The target is a STAS domain-containing protein from Planobispora rosea.

Target sequence: MHRRTSPVRRFAVRSDLTAVVLDAAGVPFCDSVGLSALIGVLKQSQAAHKRLALSGVHGTLARLLALTGLAQAFEIHDDVQQAIQAIQAAGSGA

Starting nanobody, numbered sequentially along the chain: QVQLQESGGGLVQAGGSLRLSCAASGSSISNKLMGWYRQAPGKQREFVAISADDLTLYAGSVKGRFTISRDNAKNTVYLQMNSLEPEDTAVYYCNVLISDQLYWGQGTQVTVSA

Computed backbone of the complex, before any changes:
Amino acid sequence: MHRRTSPVRRFAVRSDLTAVVLDAAGVPFCDSVGLSALIGVLKQSQAAHKRLALSGVHGTLARLLALTGLAQAFEIHDDVQQAIQAIQAAGSGA
Amino acid sequence: QVQLQESGGGLVQAGGSLRLSCAASGSSISNKLMGWYRQAPGKQREFVAISADDLTLYAGSVKGRFTISRDNAKNTVYLQMNSLEPEDTAVYYCNVLISDQLYWGQGTQVTVSA
Repeated sequence: MHRRTSPVRRFAVRSDLTAVVLDAAGVPFCDSVGLSALIGVLKQSQAAHKRLALSGVHGTLARLLALTGLAQAFEIHDDVQQAIQAIQAAGSGA
Repeated sequence: QVQLQESGGGLVQAGGSLRLSCAASGSSISNKLMGWYRQAPGKQREFVAISADDLTLYAGSVKGRFTISRDNAKNTVYLQMNSLEPEDTAVYYCNVLISDQLYWGQGTQVTVSA
């Protein structure tokens, strides 16, 4: 997976042809603009038939995902390595 | 301070339709994340639909039956509810996220009879 800065400007991004991992470990604050951008990435990944995973969700983002119920819409892992392992396990078992 | 007022609830037979409205005052809803939630008696409040500008998300239980929309000129968000079932019976709330704060309306009752 390649790491780059994405339109969700505070997330570290890893992606390949089948999946995107958004790492939120360095995201200390999130608001309606940030959450709307996250929804945009979700819709874009669905349109591209890519799996989307979040990792390192904490602080304000974690609270907003819980309050809005959007936590259920996302695949969430504790850290980037667990997210990558989950994605690689699925590709390996196919 | 933003205030939200839901309306359009009521009693409807299964298979029927209702349109809920949520009028906002004190802030523009343009570019704001807005949503509809519901709470049935004795249950936790649950996500129904969310609108972020031209993006929408729905809970699986309502997808294909409910449609969220907005009219920025009227500062209002809507929930069109079709093919209603008794399990849709709940108090429906709208909300808006401004910065990192959620603001809620007082709710409107929807009752779907068999």

All structures and binding effects here are computed estimates, and none has been tested in the lab.

## Leucines in CDR2 and CDR3

The nanobody's L55, in CDR2, rests on target I39, while its L102, in CDR3, meets target L67 and T68. Would L55N/L102V be a stronger or a weaker candidate for binding? Stronger, the prediction says, so it becomes the incumbent, the design to build on and beat.

N55 lies against target K43, V102 keeps L67, and binder A52 picks up I39. A polar amide plausibly suits a lysine neighbor better than leucine does, though either replacement could be responsible.

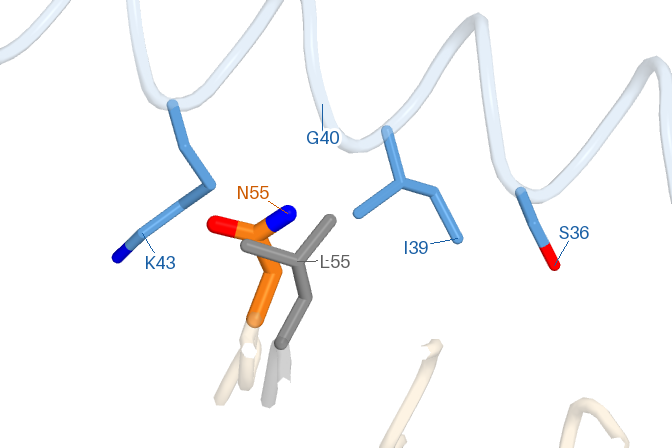
L55N near target I39 and K43, with the old side chain in gray, the new one in orange and target residues in blue. Only one of the repeated predictions is pictured each time, with dashes for its possible hydrogen bonds; the discussion ignores those that don't recur across predictions.

## Three changes in CDR2

Binder I50 touches target L70, D53 grazes S36, and N55 meets K43. Should I50V/D53W/N55M go into affinity maturation? No; it is predicted to undermine binding.

V50 keeps L70 and W53 leans on S36, but M55 moves to target G40 and binder A52 loses I39. Two large, greasy side chains may suit this partly polar stretch of helix poorly.

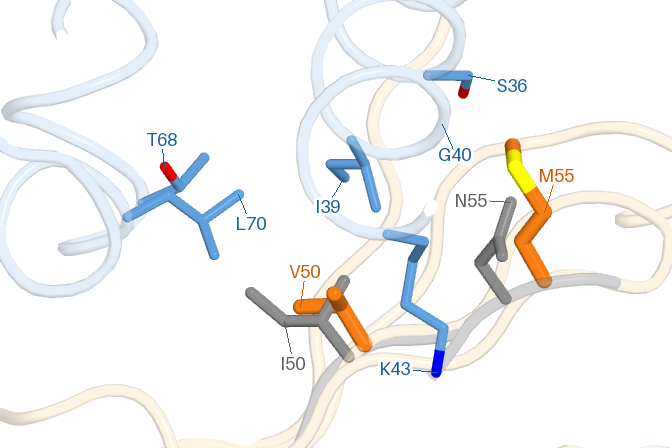
N55M and I50V with target I39, G40, K43 and L70.

## Proline and isoleucine

Binder L33, in CDR1, contacts target L35. D100, in CDR3, touches target F29 and forms a salt bridge and a backbone hydrogen bond with R63. Does L33P/D100I improve binding? Yes, predicted binding goes up, and this is the new incumbent.

P33 sits against target S32, and I100 gives up the salt bridge to lie on F29 and D31. Binder F47 and I50 also gain target L70 and I39, respectively. Proline may stiffen CDR1, while isoleucine offers the aromatic F29 a nonpolar partner.

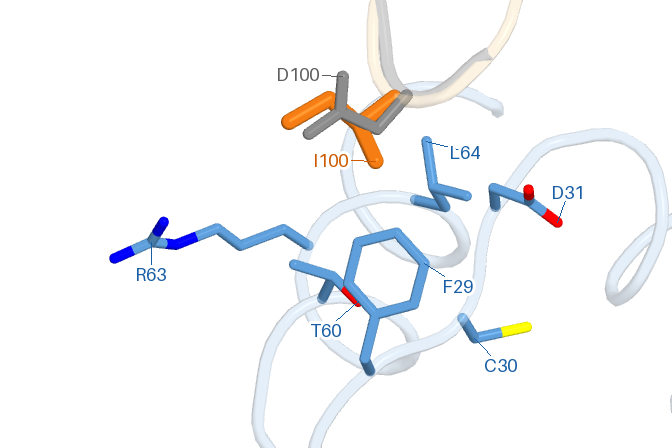
D100I beside target F29, D31 and R63.

## Glycines in CDR2

Binder D53 only brushes target S36, and N55 rests on K43. Would D53G/N55G be a stronger or a weaker candidate? Weaker, by the model's estimate.

G53 still skims S36, but G55 has no lasting contact. Losing the K43 contact and loosening the loop could both contribute.

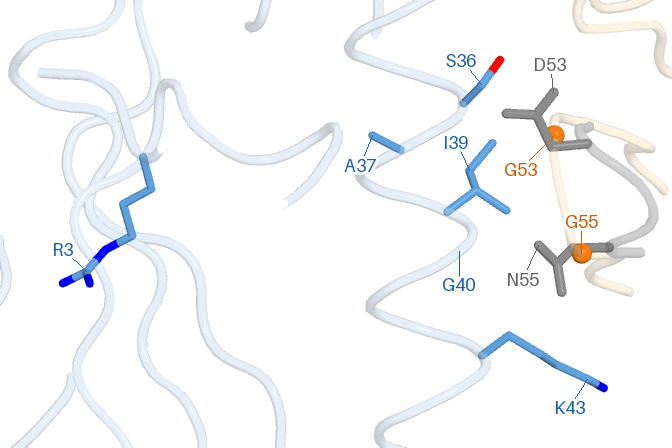
N55G and D53G near target S36 and K43.

## Two neighbors of target S32

Binder P33 presses against target S32, and binder S99 holds the same residue through backbone hydrogen bonds. Is P33S/S99K worth taking into affinity maturation? No; predicted binding falls sharply.

S33 hydrogen-bonds to target S36, while K99 keeps only the backbone-to-backbone bond with S32. The cost may come from losing proline's rigidity, serine's compact fit at 99, or both.

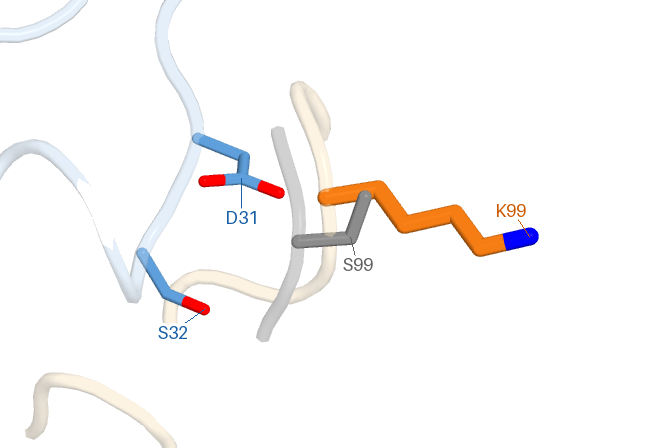
S99K beside target D31 and S32.

## Three polar side chains

Binder P33 and S99 engage target S32, while L97 lies against L35 and T68. Does P33R/L97N/S99K bind better? No, it is predicted to do far worse.

The model cannot place this candidate with confidence, so its contacts are unknown. Two long, charged side chains near a closely fitted spot are a plausible cause.

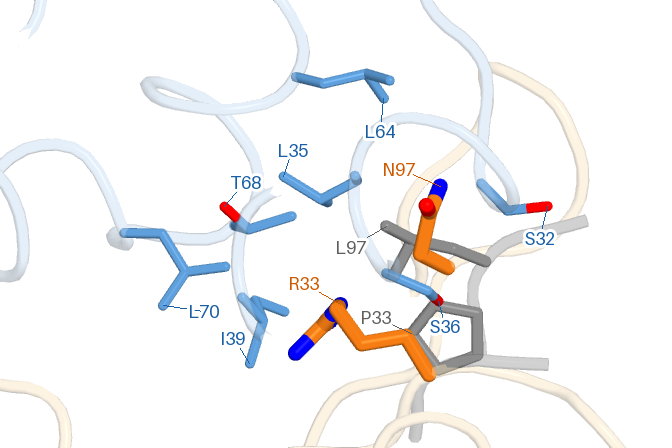
P33R and L97N with target S32, L35 and T68.

## Positions 52 and 56

Binder A52 sits against target S36, and the backbone of T56 hydrogen-bonds to K43. Is A52F/T56Q the stronger or the weaker candidate? Much weaker, according to the prediction.

Q56 preserves the backbone bond, while F52 lands on target I39 and G40. That casts suspicion on the phenyl ring, which may be too large for a place so near the helix.

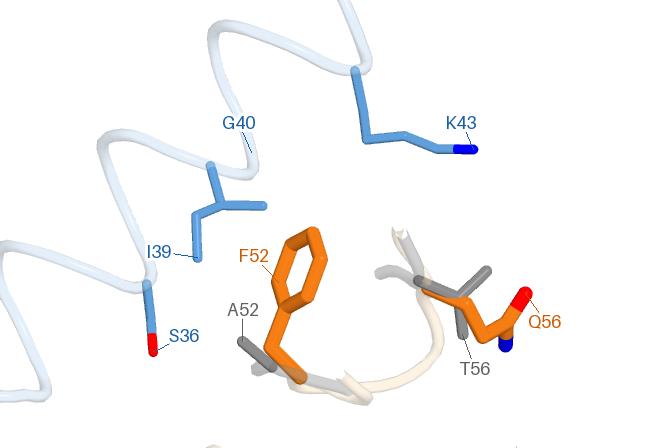
A52F and T56Q along target S36, I39, G40 and K43.

## Tyrosine at 53, leucine at 100

Binder D53 hardly reaches target S36, and I100 covers F29 and D31. Should D53Y/I100L go forward? No; it is expected to weaken binding.

Y53 hydrogen-bonds to target S32 and touches V33 and S36, while L100 adds L64 and a backbone bond to R63. However, binder N55 leaves K43, and L97 trades L35 and T68 for S32 and L64. The new contacts seem to come at the expense of existing ones.

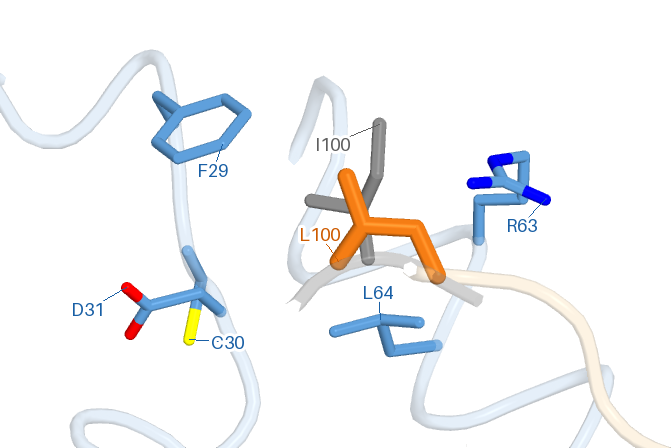
I100L among target F29, D31, R63 and L64.

## Valine at 50, histidine at 97

Binder I50 touches target I39 and L70, and L97 touches L35 and T68. Does I50V/L97H improve binding? No, predicted binding stays about the same, and the incumbent stands.

V50 keeps both partners, and H97 lies against L35 and L64. In the binder's framework, Y37 loses its hydrogen bond to target T68 while R45 gains one to Q72, so the changes may cancel.

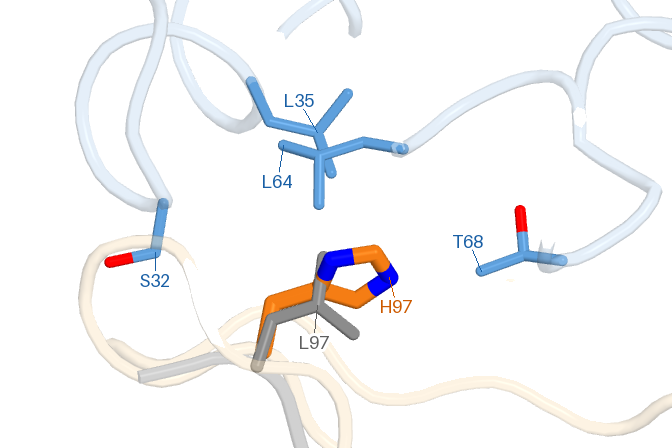
L97H with target L35, L64 and T68.

## Tyrosine at 57, leucine at 100

Binder L57, in CDR2, rests on target L42 and K43, and I100 on F29 and D31. Would L57Y/I100L be stronger or weaker? Weaker, in the model.

Y57 keeps L42 and reaches Q46 and A73, but leaves K43, as does binder T56. L100 again adds L64, while binder L97 loses L35 and T68. The ring may displace CDR2, though leucine at 100 has now featured in two setbacks.

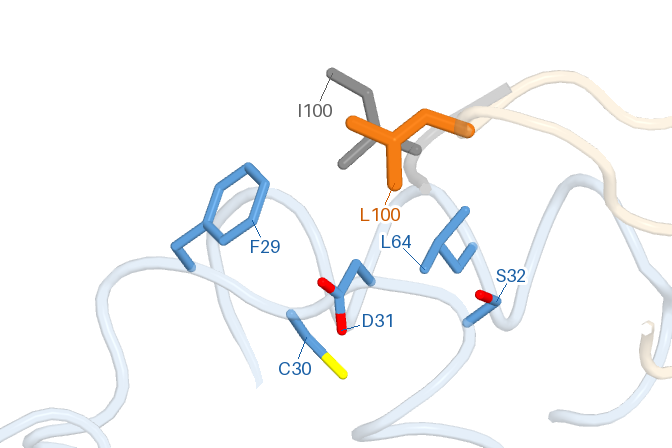
I100L near target F29, D31 and L64.

## Positions 100 and 102

Binder I100 meets target F29 and D31, and V102 meets L67. Does I100N/V102Y belong in affinity maturation? No; it is predicted to hurt binding badly.

No reliable docked arrangement emerges. Asparagine may be a poor partner for F29, or tyrosine too bulky beside L67, but there are no contacts to check this against.

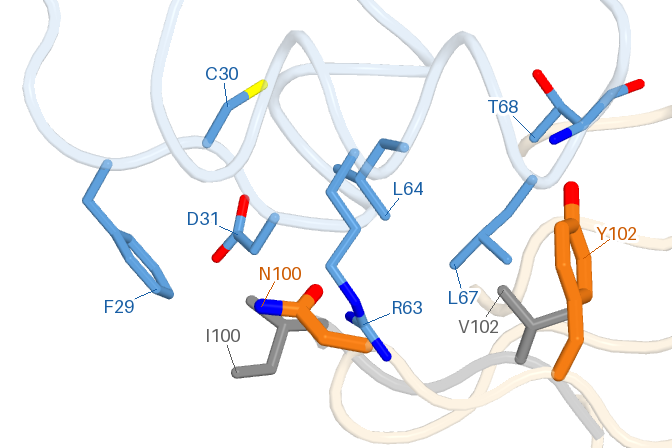
I100N and V102Y with target F29, D31 and L67.

## Isoleucine at 55, aspartate at 100

Binder N55 touches target K43, and I100 touches F29 and D31. Does N55I/I100D bind better? No, computed binding goes down.

I55 still meets K43. The restored D100 touches only F29, without recovering its salt bridge, and its charge may be unwelcome near target D31.

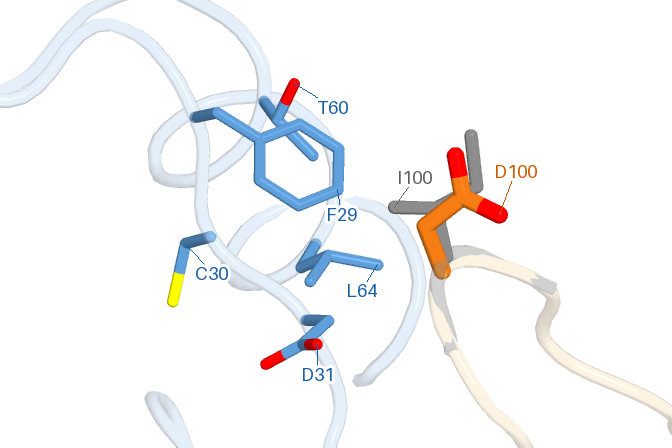
I100D beside target F29 and D31.

## Positions 34, 50 and 58

Binder I50 contacts target I39 and L70, while M34 in CDR1 and Y58 in CDR2 have no consistent target contact. Would M34V/I50V/Y58D be a stronger or a weaker candidate? Stronger, the model suggests, and it takes over as the incumbent.

V50 keeps the same partners, and V34 and D58 stay off the interface. Binder Y37 gains target G69, and R45 and F47 form backbone hydrogen bonds with Q72, although L97 loses T68. The framework may be settling closer, but the contacts do not reveal why. I50V has also appeared in weaker and neutral candidates, so it cannot simply take the credit.

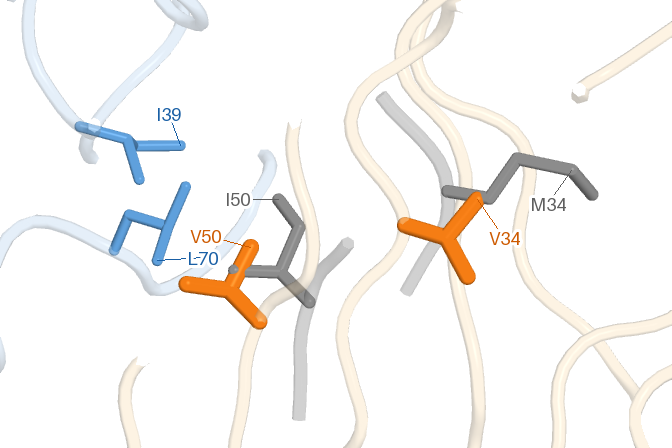
I50V and M34V with target I39 and L70.

## Serine at 33, threonine at 95

Binder P33 lies against target S32 and S36, and N95, in CDR3, hydrogen-bonds to the backbone of T68. Should P33S/N95T be carried forward? No; the predicted loss of binding is large.

S33 again bonds to S36, T95 loses touch with the target, and the framework's recent gains at G69 and Q72 disappear. Every candidate that replaces P33 has fared much worse, which suggests the proline matters, though it has never changed alone.

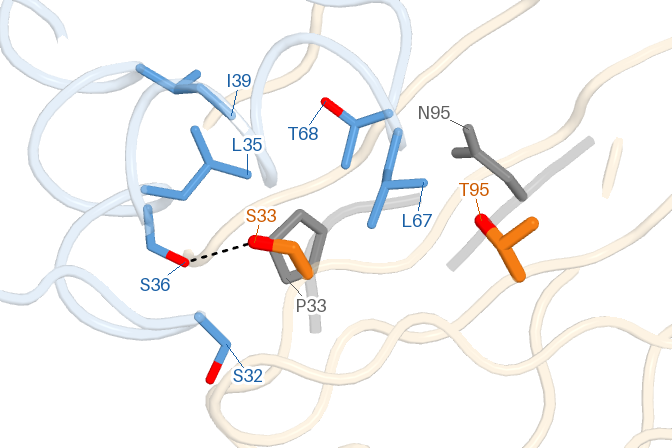
P33S and N95T with target S32, S36 and T68.

## Two rings in CDR3

Binder L97 nestles among target S32, L35 and L64, and S99 hydrogen-bonds to S32. Does L97Y/S99H improve binding? No, modeled binding drops steeply.

Y97 adds target D31 and a hydrogen bond to the C30 backbone, but binder Y37 loses G69 and its bond to T68. H99, like lysine earlier, retains only the backbone-to-backbone bond with S32. The rings may crowd this end of the site.

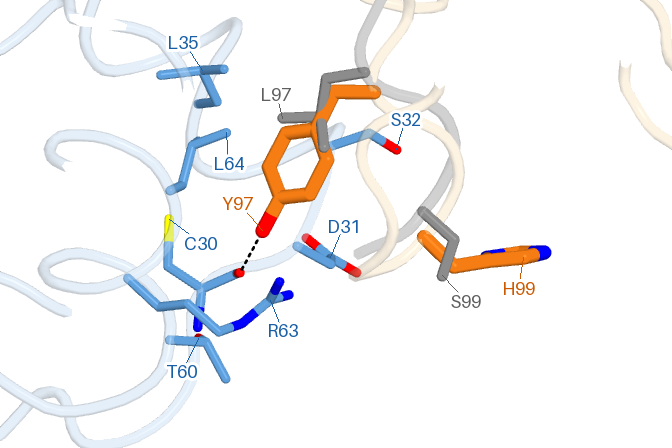
L97Y and S99H near target C30, D31, S32 and L64.

## Phenylalanine at 95, proline at 97

Binder N95 bonds to the target T68 backbone, and L97 touches S32, L35 and L64. Is N95F/L97P stronger or weaker? Neither; it is predicted to be about equivalent, so the incumbent stays.

F95 rests on T68, and P97 keeps only L35. Binder Y37 loses its contacts, but R45 bonds to the target L67 backbone, F47 meets G69 and I100 reaches T60. These gains may offset the losses.

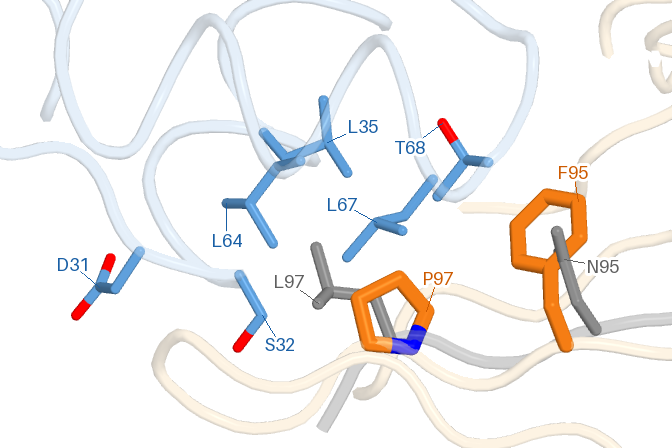
L97P and N95F with target L35, L64 and T68.

## Aromatics at 57 and 97

Binder L57 spans target I39, L42 and K43, and L97 spans S32, L35 and L64. Should L57F/L97Y enter affinity maturation? No; it is predicted to reduce binding.

F57, like tyrosine before it, shifts toward target Q46 and A73. Y97 again reaches C30, while binder Y37 and N95 lose their bonds to T68. Either ring could be nudging the nanobody out of position.

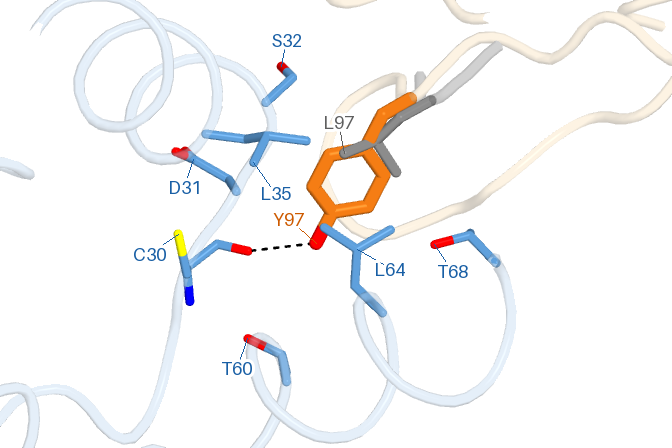
L97Y among target C30, D31, S32, L35 and L64.

## What this target wants

The best design carries L33P/M34V/I50V/L55N/Y58D/I100's replacement of D100 and L102V, and is predicted to bind far better than the start.

Final sequence: QVQLQESGGGLVQAGGSLRLSCAASGSSISNKPVGWYRQAPGKQREFVAVSADDNTLDAGSVKGRFTISRDNAKNTVYLQMNSLEPEDTAVYYCNVLISIQVYWGQGTQVTVSA

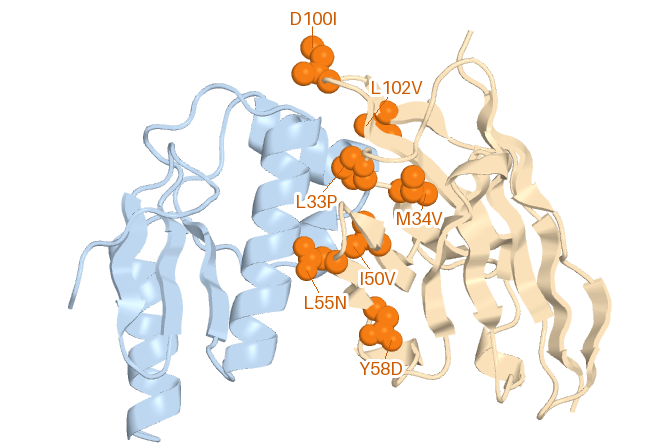
The final complex, with the target in pale blue, the binder in pale orange and the changed side chains as orange spheres.

The predictions favor compact, mostly nonpolar side chains against the target's helices: binder P33 at S32 and S36, V50 at I39 and L70, A52 at S36 and I39, L57 at I39, L42 and K43, and V102 at L67 and T68. Binder I100 suits the target loop at F29 and D31. L97 sits against target L35 and L64, although histidine and proline are tolerated there in the combinations tried.

Polar contacts complete the modeled interface. Binder S99 hydrogen-bonds to target S32, N55 and the T56 backbone engage K43, and Y37 and N95 bond to the T68 backbone, though those last bonds can be traded for other contacts. The framework also contributes R45 and F47 at target Q72, and W104 at L67 and T68.

The predictions argue against replacing binder P33, D53 or N55, enlarging A52 or S99, putting aromatics at 57 or tyrosine at 97 or 102, and using leucine or a polar residue at 100. Because the replacements always come in groups, these preferences remain inferences, but they point to a target that favors a close fit over added bulk.